Engineer: The starting design is a nanobody against a DUF5666 domain-containing protein from Flavobacteriales, possibly just one domain of it.

The target sequence: MKYLFLLITLCCFGIGQSQESNIYSKFKTGKFSYEGNSGKVEIIRTEKKNIEIFNNGKSKLINEIKWINDSTYILTHKKSINASGCLDKGDWVKSTIIKVDGNSYTIKAISNKCGEGQTVIHKTE

The starting nanobody: QVQLQESGGGLVQAGGSLRLSCAASGNLVSRSSMGWYRQAPGKEREFVAAILIGGRTRYADSVKGRFTISRDNAKNTVYLQMNSLKPEDTAVYYCASMLYNYWGQGTQVTVSS

A model of the two together, with the target as the first chain:
């Protein structure tokens, strides 16, 4: 009862409604890159999709993305185009941001099919 | 720190064979899908072969039927048997884990005509 009254008061000022960015907020969407096994990989990320593009645009990994907290997201594989990899449709990669450095972040990742890995991902747009 | 070390590269005549080895620290090989990649001068690094968790293998079309990937979990080692080698197979060969890369230093394979 007492805490409900306090929350209503904060909403009236809009301060409790302000969109407070945390250090991870800028990585939710945009364009990114990282160094992959076959060279540079570009990423187009929307609220629901994470598309990896490589091999001079000829190859794609099309994944759904879901953030399960501020620093952790799950990619669920939907389709490969001109690519040989370890993911089939429905396979997943769980990525945890373990470091933020400006427009770059380091992930530690696990997958049901690919095992484990770590890389630095750079936001380009 | 995970380390990968490739070996077994060298100079070979066309039609010949080589076997590459990739020794990993710890137990990475048994817990990960592992791949071989290669890079020729002036080209992007390209996929060659993979061995997945569970033992299924995959190959680039250019090497299918000629190359065989395998692993020995007890030795924490991945192998690439390369038969019927062609000059086009000339490259530095890299072993890697397939999720966001632990890389080796690479081993040079040169196939003379």
């Amino acid at each position: 009862m007492k805490y409900l009254f306090l929350l209503i008061t904060l909403c009236c000022f809009g301060i409790g409604q302000s969109q407070e960015s945390n250090i991870y907020s800028k990585f939710k969407t945009g364009k990114f890159s990282y160094e992959g096994n076959s060279g540079k990989v570009e990423i187009i990320r929307t609220e629901k999709k994470n598309i990896e593009i490589f091999n001079n645009g000829k190859s794609k990994l099309i994944n759904e993305i879901k953030w399960i907290n501020d620093s952790t997201y799950i990619l669920t594989h939907k389709k490969s185009i001109n690519a040989s990899g370890c993911l089939d449709k429905g396979d997943w990669v769980k990525s945890t941001i373990i470091k933020v450095d400006g427009n770059s972040y380091t992930i530690k990742a696990i997958s049901n099919k690919c095992g484990e890995g770590q890389t630095v991902i750079h936001k380009t747009e | 720190q995970v380390q990968l070390q490739e070996s077994g590269g060298g100079l070979v005549q066309a039609g010949g064979s080589l076997r590459l080895s990739c020794a990993a620290s710890g137990n990475l090989v048994s817990r990960s899908s592992m791949g071989w990649y290669r890079q020729a001068p002036g080209k992007e690094r390209e996929f060659v072969a993979a061995i997945l968790i569970g033992g299924r293998t995959r190959y680039a079309d250019s090497v299918k039927g000629r190359f065989t990937i395998s692993r020995d979990n007890a030795k924490n080692t991945v192998y690439l048997q390369m038969n019927s080698l062609k000059p086009e197979d000339t490259a530095v060969y890299y072993c890697a884990s397939m999720l966001y890369n632990y890389w080796g230093q690479g081993t040079q394979v040169t196939v003379s005509s």

How does it sit?

Analyst: All structures and binding effects here are computed, and none is measured. Numbering is sequential along each chain, with no antibody scheme. In CDR3, L99 and Y100 lie against the target's strands, while CDR1 and CDR2 meet its loops around C86 and K113. Framework residues Y37, R45 and W103 gather around target N37, and the nanobody's F47 touches target S84.

Engineer: What does R56E in CDR2 do?

Analyst: The mutant ranks lower than the starting design. R56 forms a salt bridge with target D88, and glutamate replaces that attraction with a like charge. This may explain the drop, but the mutant has no reliable pose to confirm it.

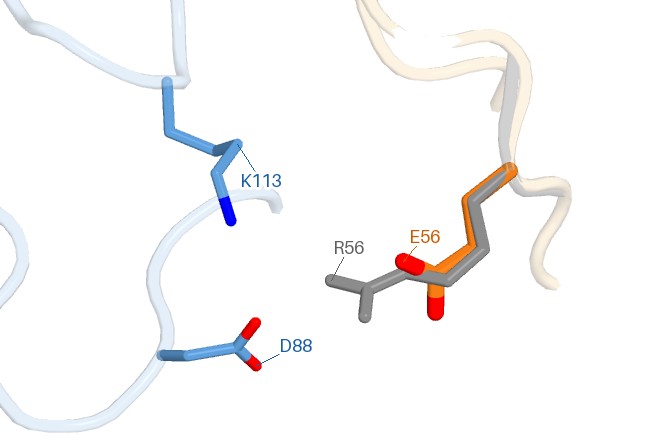
R56E laid onto the earlier pose near target D88 and K113, with the old side chain gray, the new one orange and target residues blue. The close-ups each come from a single predicted structure, whose polar contacts are dashed; the description keeps to bonds found in a majority of the models.

Engineer: And L99F, in CDR3?

Analyst: The modelled interface deteriorates. L99 nestles among target V93, A109, I110, C114 and E116. Phenylalanine is also hydrophobic, but its rigid ring may not fit the same space. The mutant's placement is too uncertain to show new contacts.

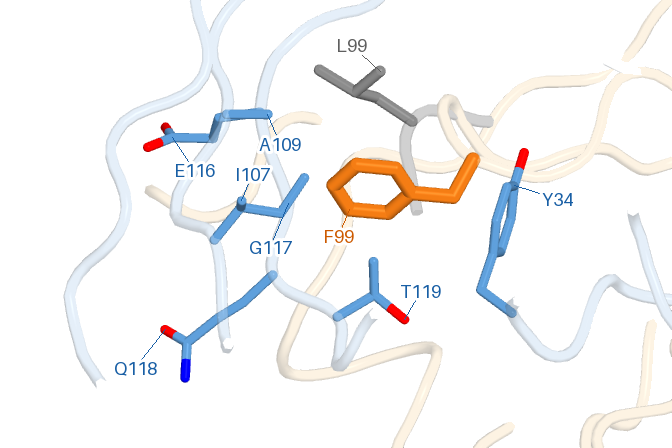
L99F with target Y34, I107, A109 and E116 to T119.

Engineer: How does S33F in CDR1 fare?

Analyst: It ranks far lower. S33 hydrogen-bonds to the backbone of target K113, and its own backbone pairs with that of target C114. Such a close approach probably leaves little room for a ring, which also lacks serine's hydroxyl. No dependable pose emerges.

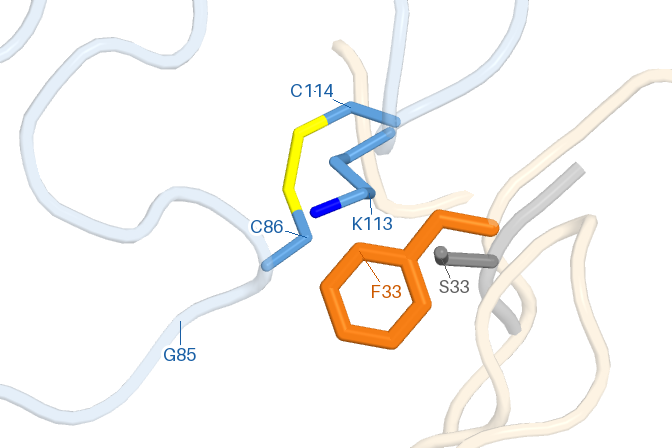
S33F with target G85, C86, K113 and C114.

Engineer: What about S97Q in CDR3?

Analyst: This mutant ranks lower. S97 only grazes target N37 and E116. The longer glutamine reaches a hydrogen bond with the backbone of target Q118, but the nanobody's Y100 loses its contact with that same residue. The new bond may come at the expense of better packing.

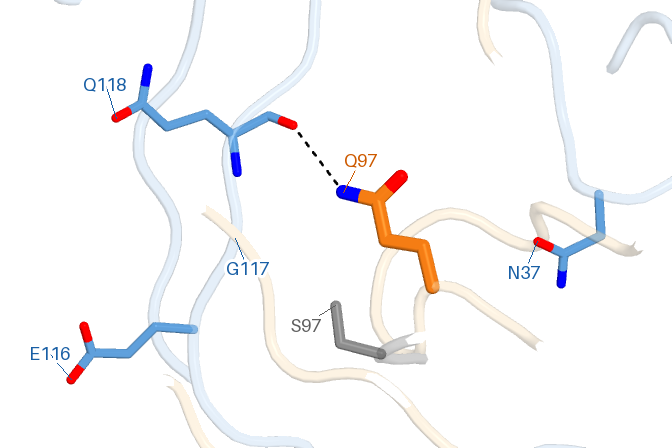
S97Q with target N37, E116, G117 and Q118.

Engineer: What happens with G54D in CDR2?

Analyst: The modelled interface improves, and this becomes the running best. G54 has no consistent contact, whereas aspartate just brushes target K113. Elsewhere on the nanobody, I53 gains contact with target C114, and N101 bonds to the backbone of target E35. A negative charge near the lysine plausibly helps, though no salt bridge appears.

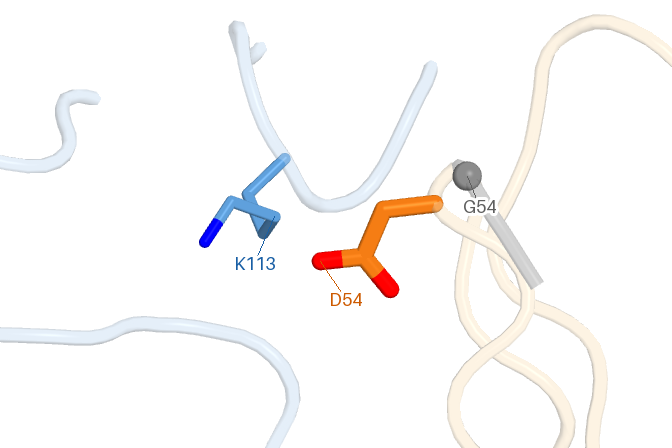
G54D with target K113.

Engineer: With G54D carried forward, what does S33E do?

Analyst: The modelled interface deteriorates sharply. Here S33 rests against target C114 as well as bonding to the backbone at K113 and C114. The glutamate mutant cannot be placed with confidence. Since an aromatic and an acidic replacement both fare badly, I infer that this spot needs something small.

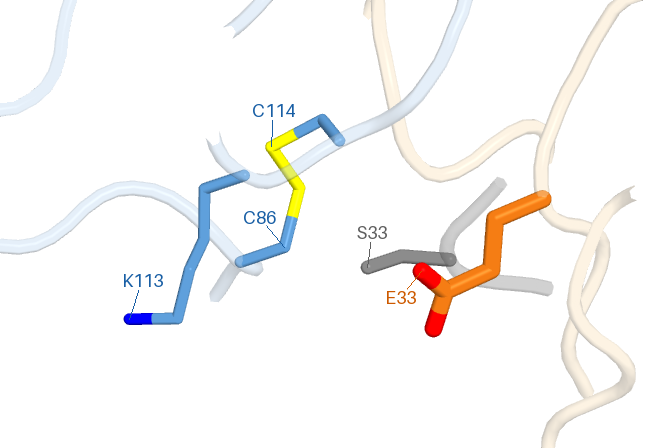
S33E with target C86, K113 and C114.

Engineer: And M98V in CDR3?

Analyst: It ranks below the running best. M98 lies against target G85 and C86, while valine makes only glancing contact with target N37 and C86. The short, branched side chain probably cannot reach the loop as flexible methionine does.

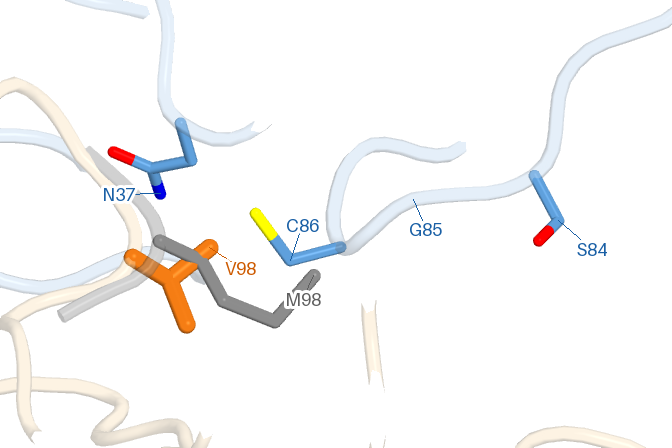
M98V with target N37, S84, G85 and C86.

Engineer: What does R56E do on the G54D background?

Analyst: This time the mutant ranks higher, making G54D+R56E the running best. In this background, R56 bridges to target D88 but also sits near the positive target K113. Glutamate gives up the bridge and removes that repulsion, though it now lies near D88's like charge. The nanobody's R31 gains a backbone pairing with target E116, L52 meets target K113, and I53 trades target C114 for G115.

Because the same mutation ranks lower on the starting design, glutamate is not simply the better residue. D54 may settle CDR2 so that suiting the lysine matters more than pairing with the aspartate.

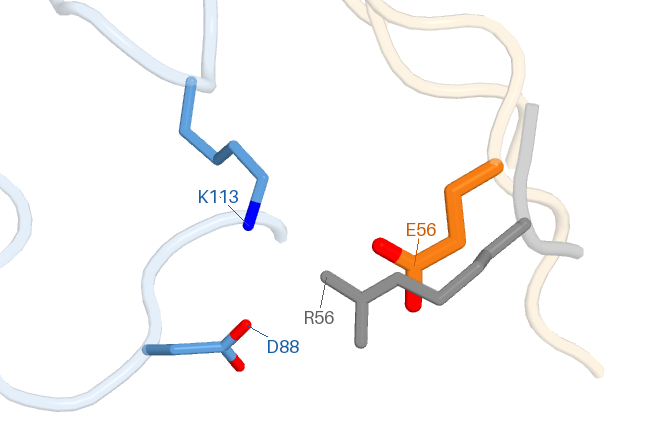
R56E with target D88 and K113.

Engineer: How does S97L compare with G54D+R56E?

Analyst: It ranks about the same and is not kept. Either residue bonds to target N37 through its backbone, which needs no particular side chain. The nanobody gains hydrogen bonds from S33 to target C114 and from N101 to target T119, plus contact between R58 and target C86. However, N101 loses its hold on target N37, so the changes may cancel.

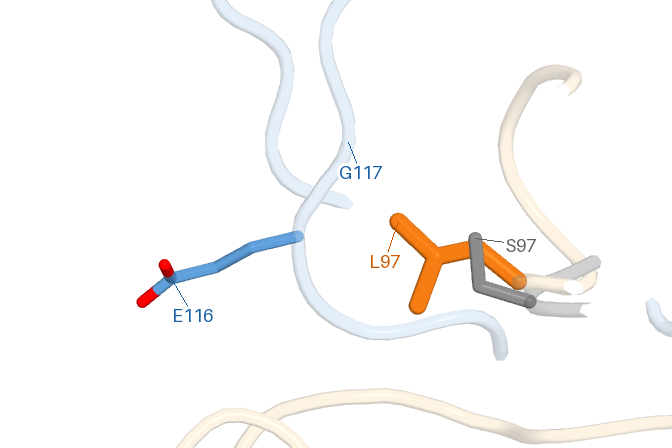
S97L with target E116 and G117.

Engineer: What about I53Y in CDR2?

Analyst: The modelled interface deteriorates. I53 touches target K113 and G115, and tyrosine keeps only G115. The nanobody's N101 also loses its bond and packing with target N37. A compact aliphatic group seems to fit beside the lysine better than a broad ring.

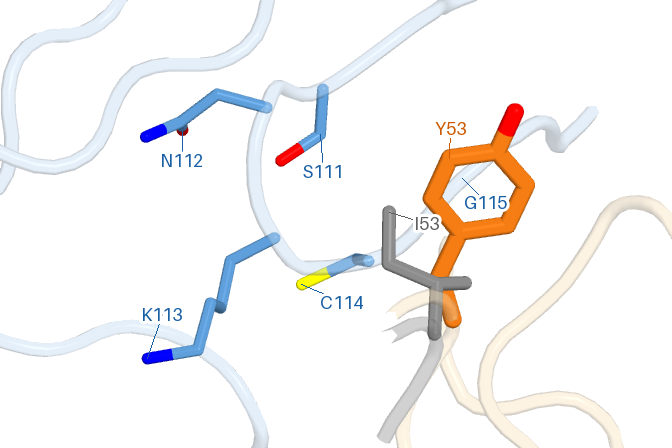
I53Y with the target loop from S111 to G115.

Engineer: And L99E?

Analyst: That mutant ranks far lower. L99 sits in a largely nonpolar patch formed by target V93, A109, I110 and C114, with E116 and G117 alongside. No trustworthy pose is found, but glutamate would bring a charge into that patch, close to another acid. Together with L99F, this suggests that both shape and hydrophobicity matter.

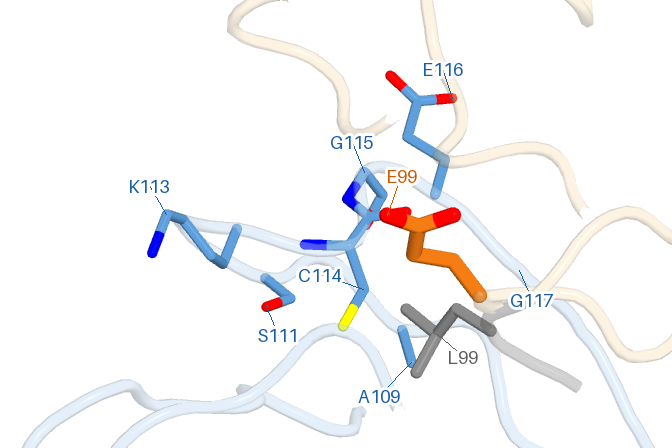
L99E laid onto the earlier pose, with target A109, S111 and K113 to G117.

Engineer: What does S32E in CDR1 do?

Analyst: It ranks lower. Glutamate keeps serine's hydrogen bond to the backbone of target E116 and adds packing against that residue, while the nanobody's L99 loses target G117. Placing two acids together may cost more than the added contact returns.

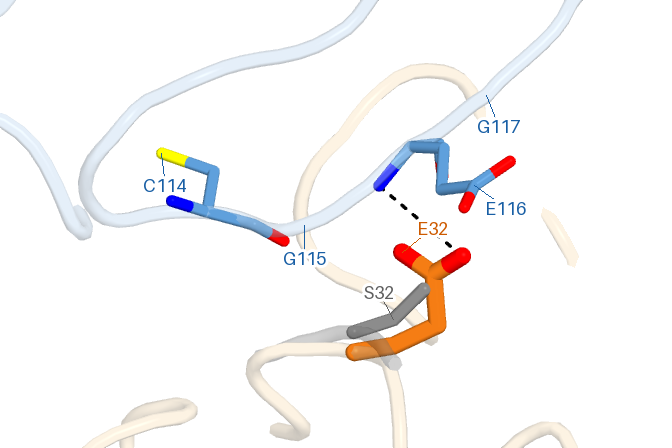
S32E with target C114, G115, E116 and G117.

Engineer: How about I53E?

Analyst: The modelled interface deteriorates greatly. Where isoleucine rests against target K113 and G115, glutamate only skims those residues and S111. The nanobody also loses L99's contact with target G117 and N101's bond to target N37. No salt bridge forms with the lysine, so, as with tyrosine, the lost nonpolar fit is a likely cause.

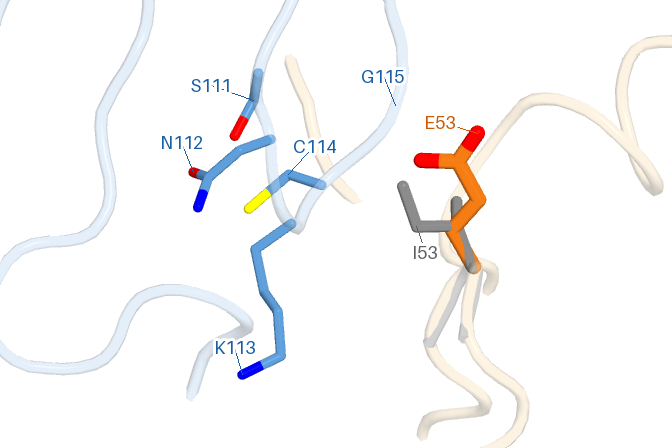
I53E with the target loop from S111 to G115.

Engineer: What happens with Y100D in CDR3?

Analyst: It ranks far below the running best. Y100 spans target Y34, I107, A109, Q118 and T119. Aspartate instead contacts target G36 and N37, bonding to the latter's backbone, and the pose shifts. The nanobody's Y37, L52 and L99 lose target N37, K113 and V93, respectively. The ring appears to anchor the wider arrangement.

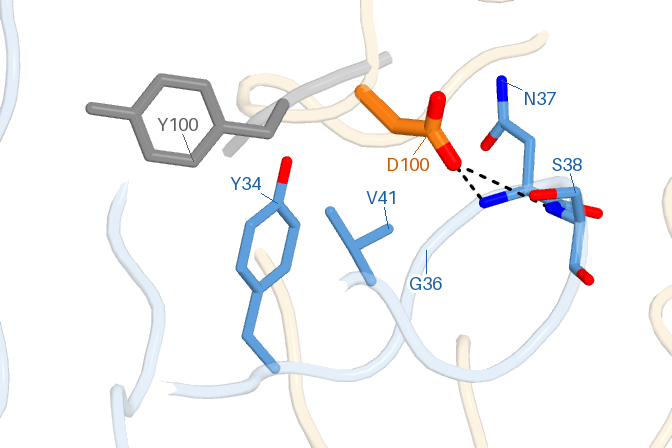
Y100D with the old binder laid onto the new pose, showing target Y34, G36, N37, S38 and V41.

Engineer: And Y100T, which has no charge?

Analyst: Again the modelled interface deteriorates sharply. Threonine reaches only target G117 and Q118. The nanobody's R58 gains target C86, but L99 loses target V93 and I110, and L52 loses target K113. Both small replacements leave tyrosine's patch largely uncovered, which points to the ring's size more than to charge.

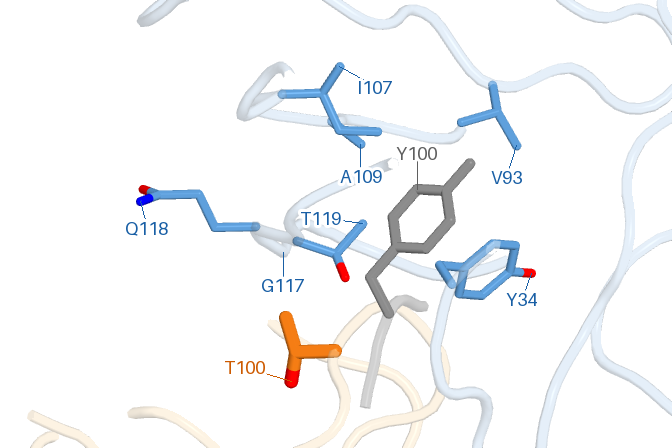
Y100T with target Y34, V93, I107, A109 and G117 to T119.

Engineer: What does R58K in CDR2 do?

Analyst: The mutant ranks lower. Lysine keeps arginine's hydrogen bond to the backbone of target G85 and its salt bridge with target D88, and it no longer crowds the charge of target K113. Those contacts do not explain the drop. The effect may be indirect, since the nanobody's L52 loses target K113 and its N101 loses packing with target N37.

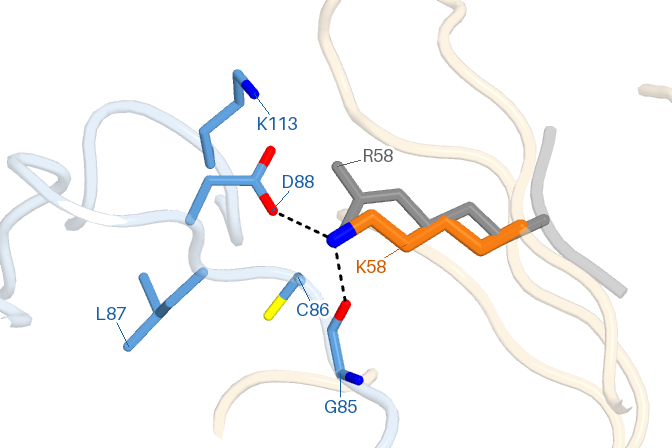
R58K with target G85 to D88 and K113.

Engineer: And N101G in CDR3?

Analyst: The modelled interface improves, so N101G joins the running best. N101 bonds to the backbone of target E35, G36 and N37 and lies against the latter two, whereas glycine hardly reaches N37. The nanobody's I53 regains target C114, but R31 and S32 lose their bonds to target E116, and L99 loses target G117. Contacts alone do not account for the gain. Glycine may relieve strain in CDR3, or avoid the cost of stripping water from an amide.

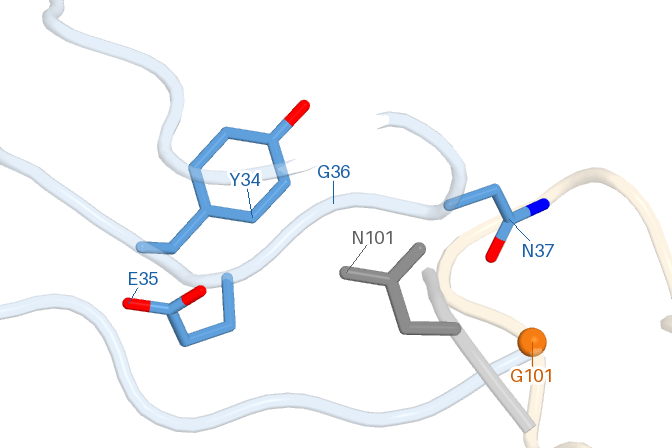
N101G with target Y34, E35, G36 and N37.

Engineer: Which design comes out best overall?

Analyst: G54D+R56E+N101G ranks far higher than the start, and its interface is predicted with confidence.

Its sequence: QVQLQESGGGLVQAGGSLRLSCAASGNLVSRSSMGWYRQAPGKEREFVAAILIDGETRYADSVKGRFTISRDNAKNTVYLQMNSLKPEDTAVYYCASMLYGYWGQGTQVTVSS

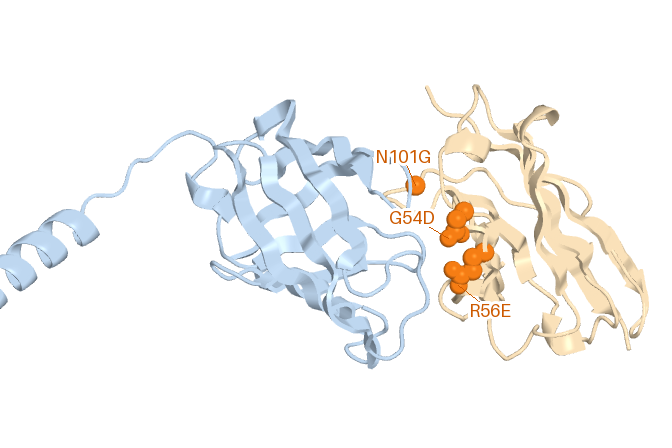
The whole final complex, with the target pale blue, the binder pale orange and the side chains that differ from the start as orange spheres.

Engineer: So what does this target want from a binder?

Analyst: The predictions favor a hydrophobic CDR3 against the target's strands. That means a large aromatic at nanobody position 100 over target Y34, I107 and A109, a leucine at 99 against target V93, A109 and I110, and a long methionine at 98 reaching target G85 and C86.

At the target's K113 and C114 loop, they favor a small serine at nanobody position 33 and a compact, nonpolar isoleucine at 53. Arginine at 58 is preferred for target G85 and D88. Aspartate at 54 helps, glutamate at 56 helps only once that aspartate is present, and glycine suits 101. Framework Y37 and F47 keep their contacts with target N37 and S84, though neither is varied.

The predictions disfavor bulk at nanobody position 33, rings at 53 and 99, shorter side chains at 98 and 100, glutamine at 97, and acids at 32, 33, 53, 99 and 100. An extra hydrogen bond is no guarantee of stronger predicted binding, especially when it disturbs the CDR3 packing.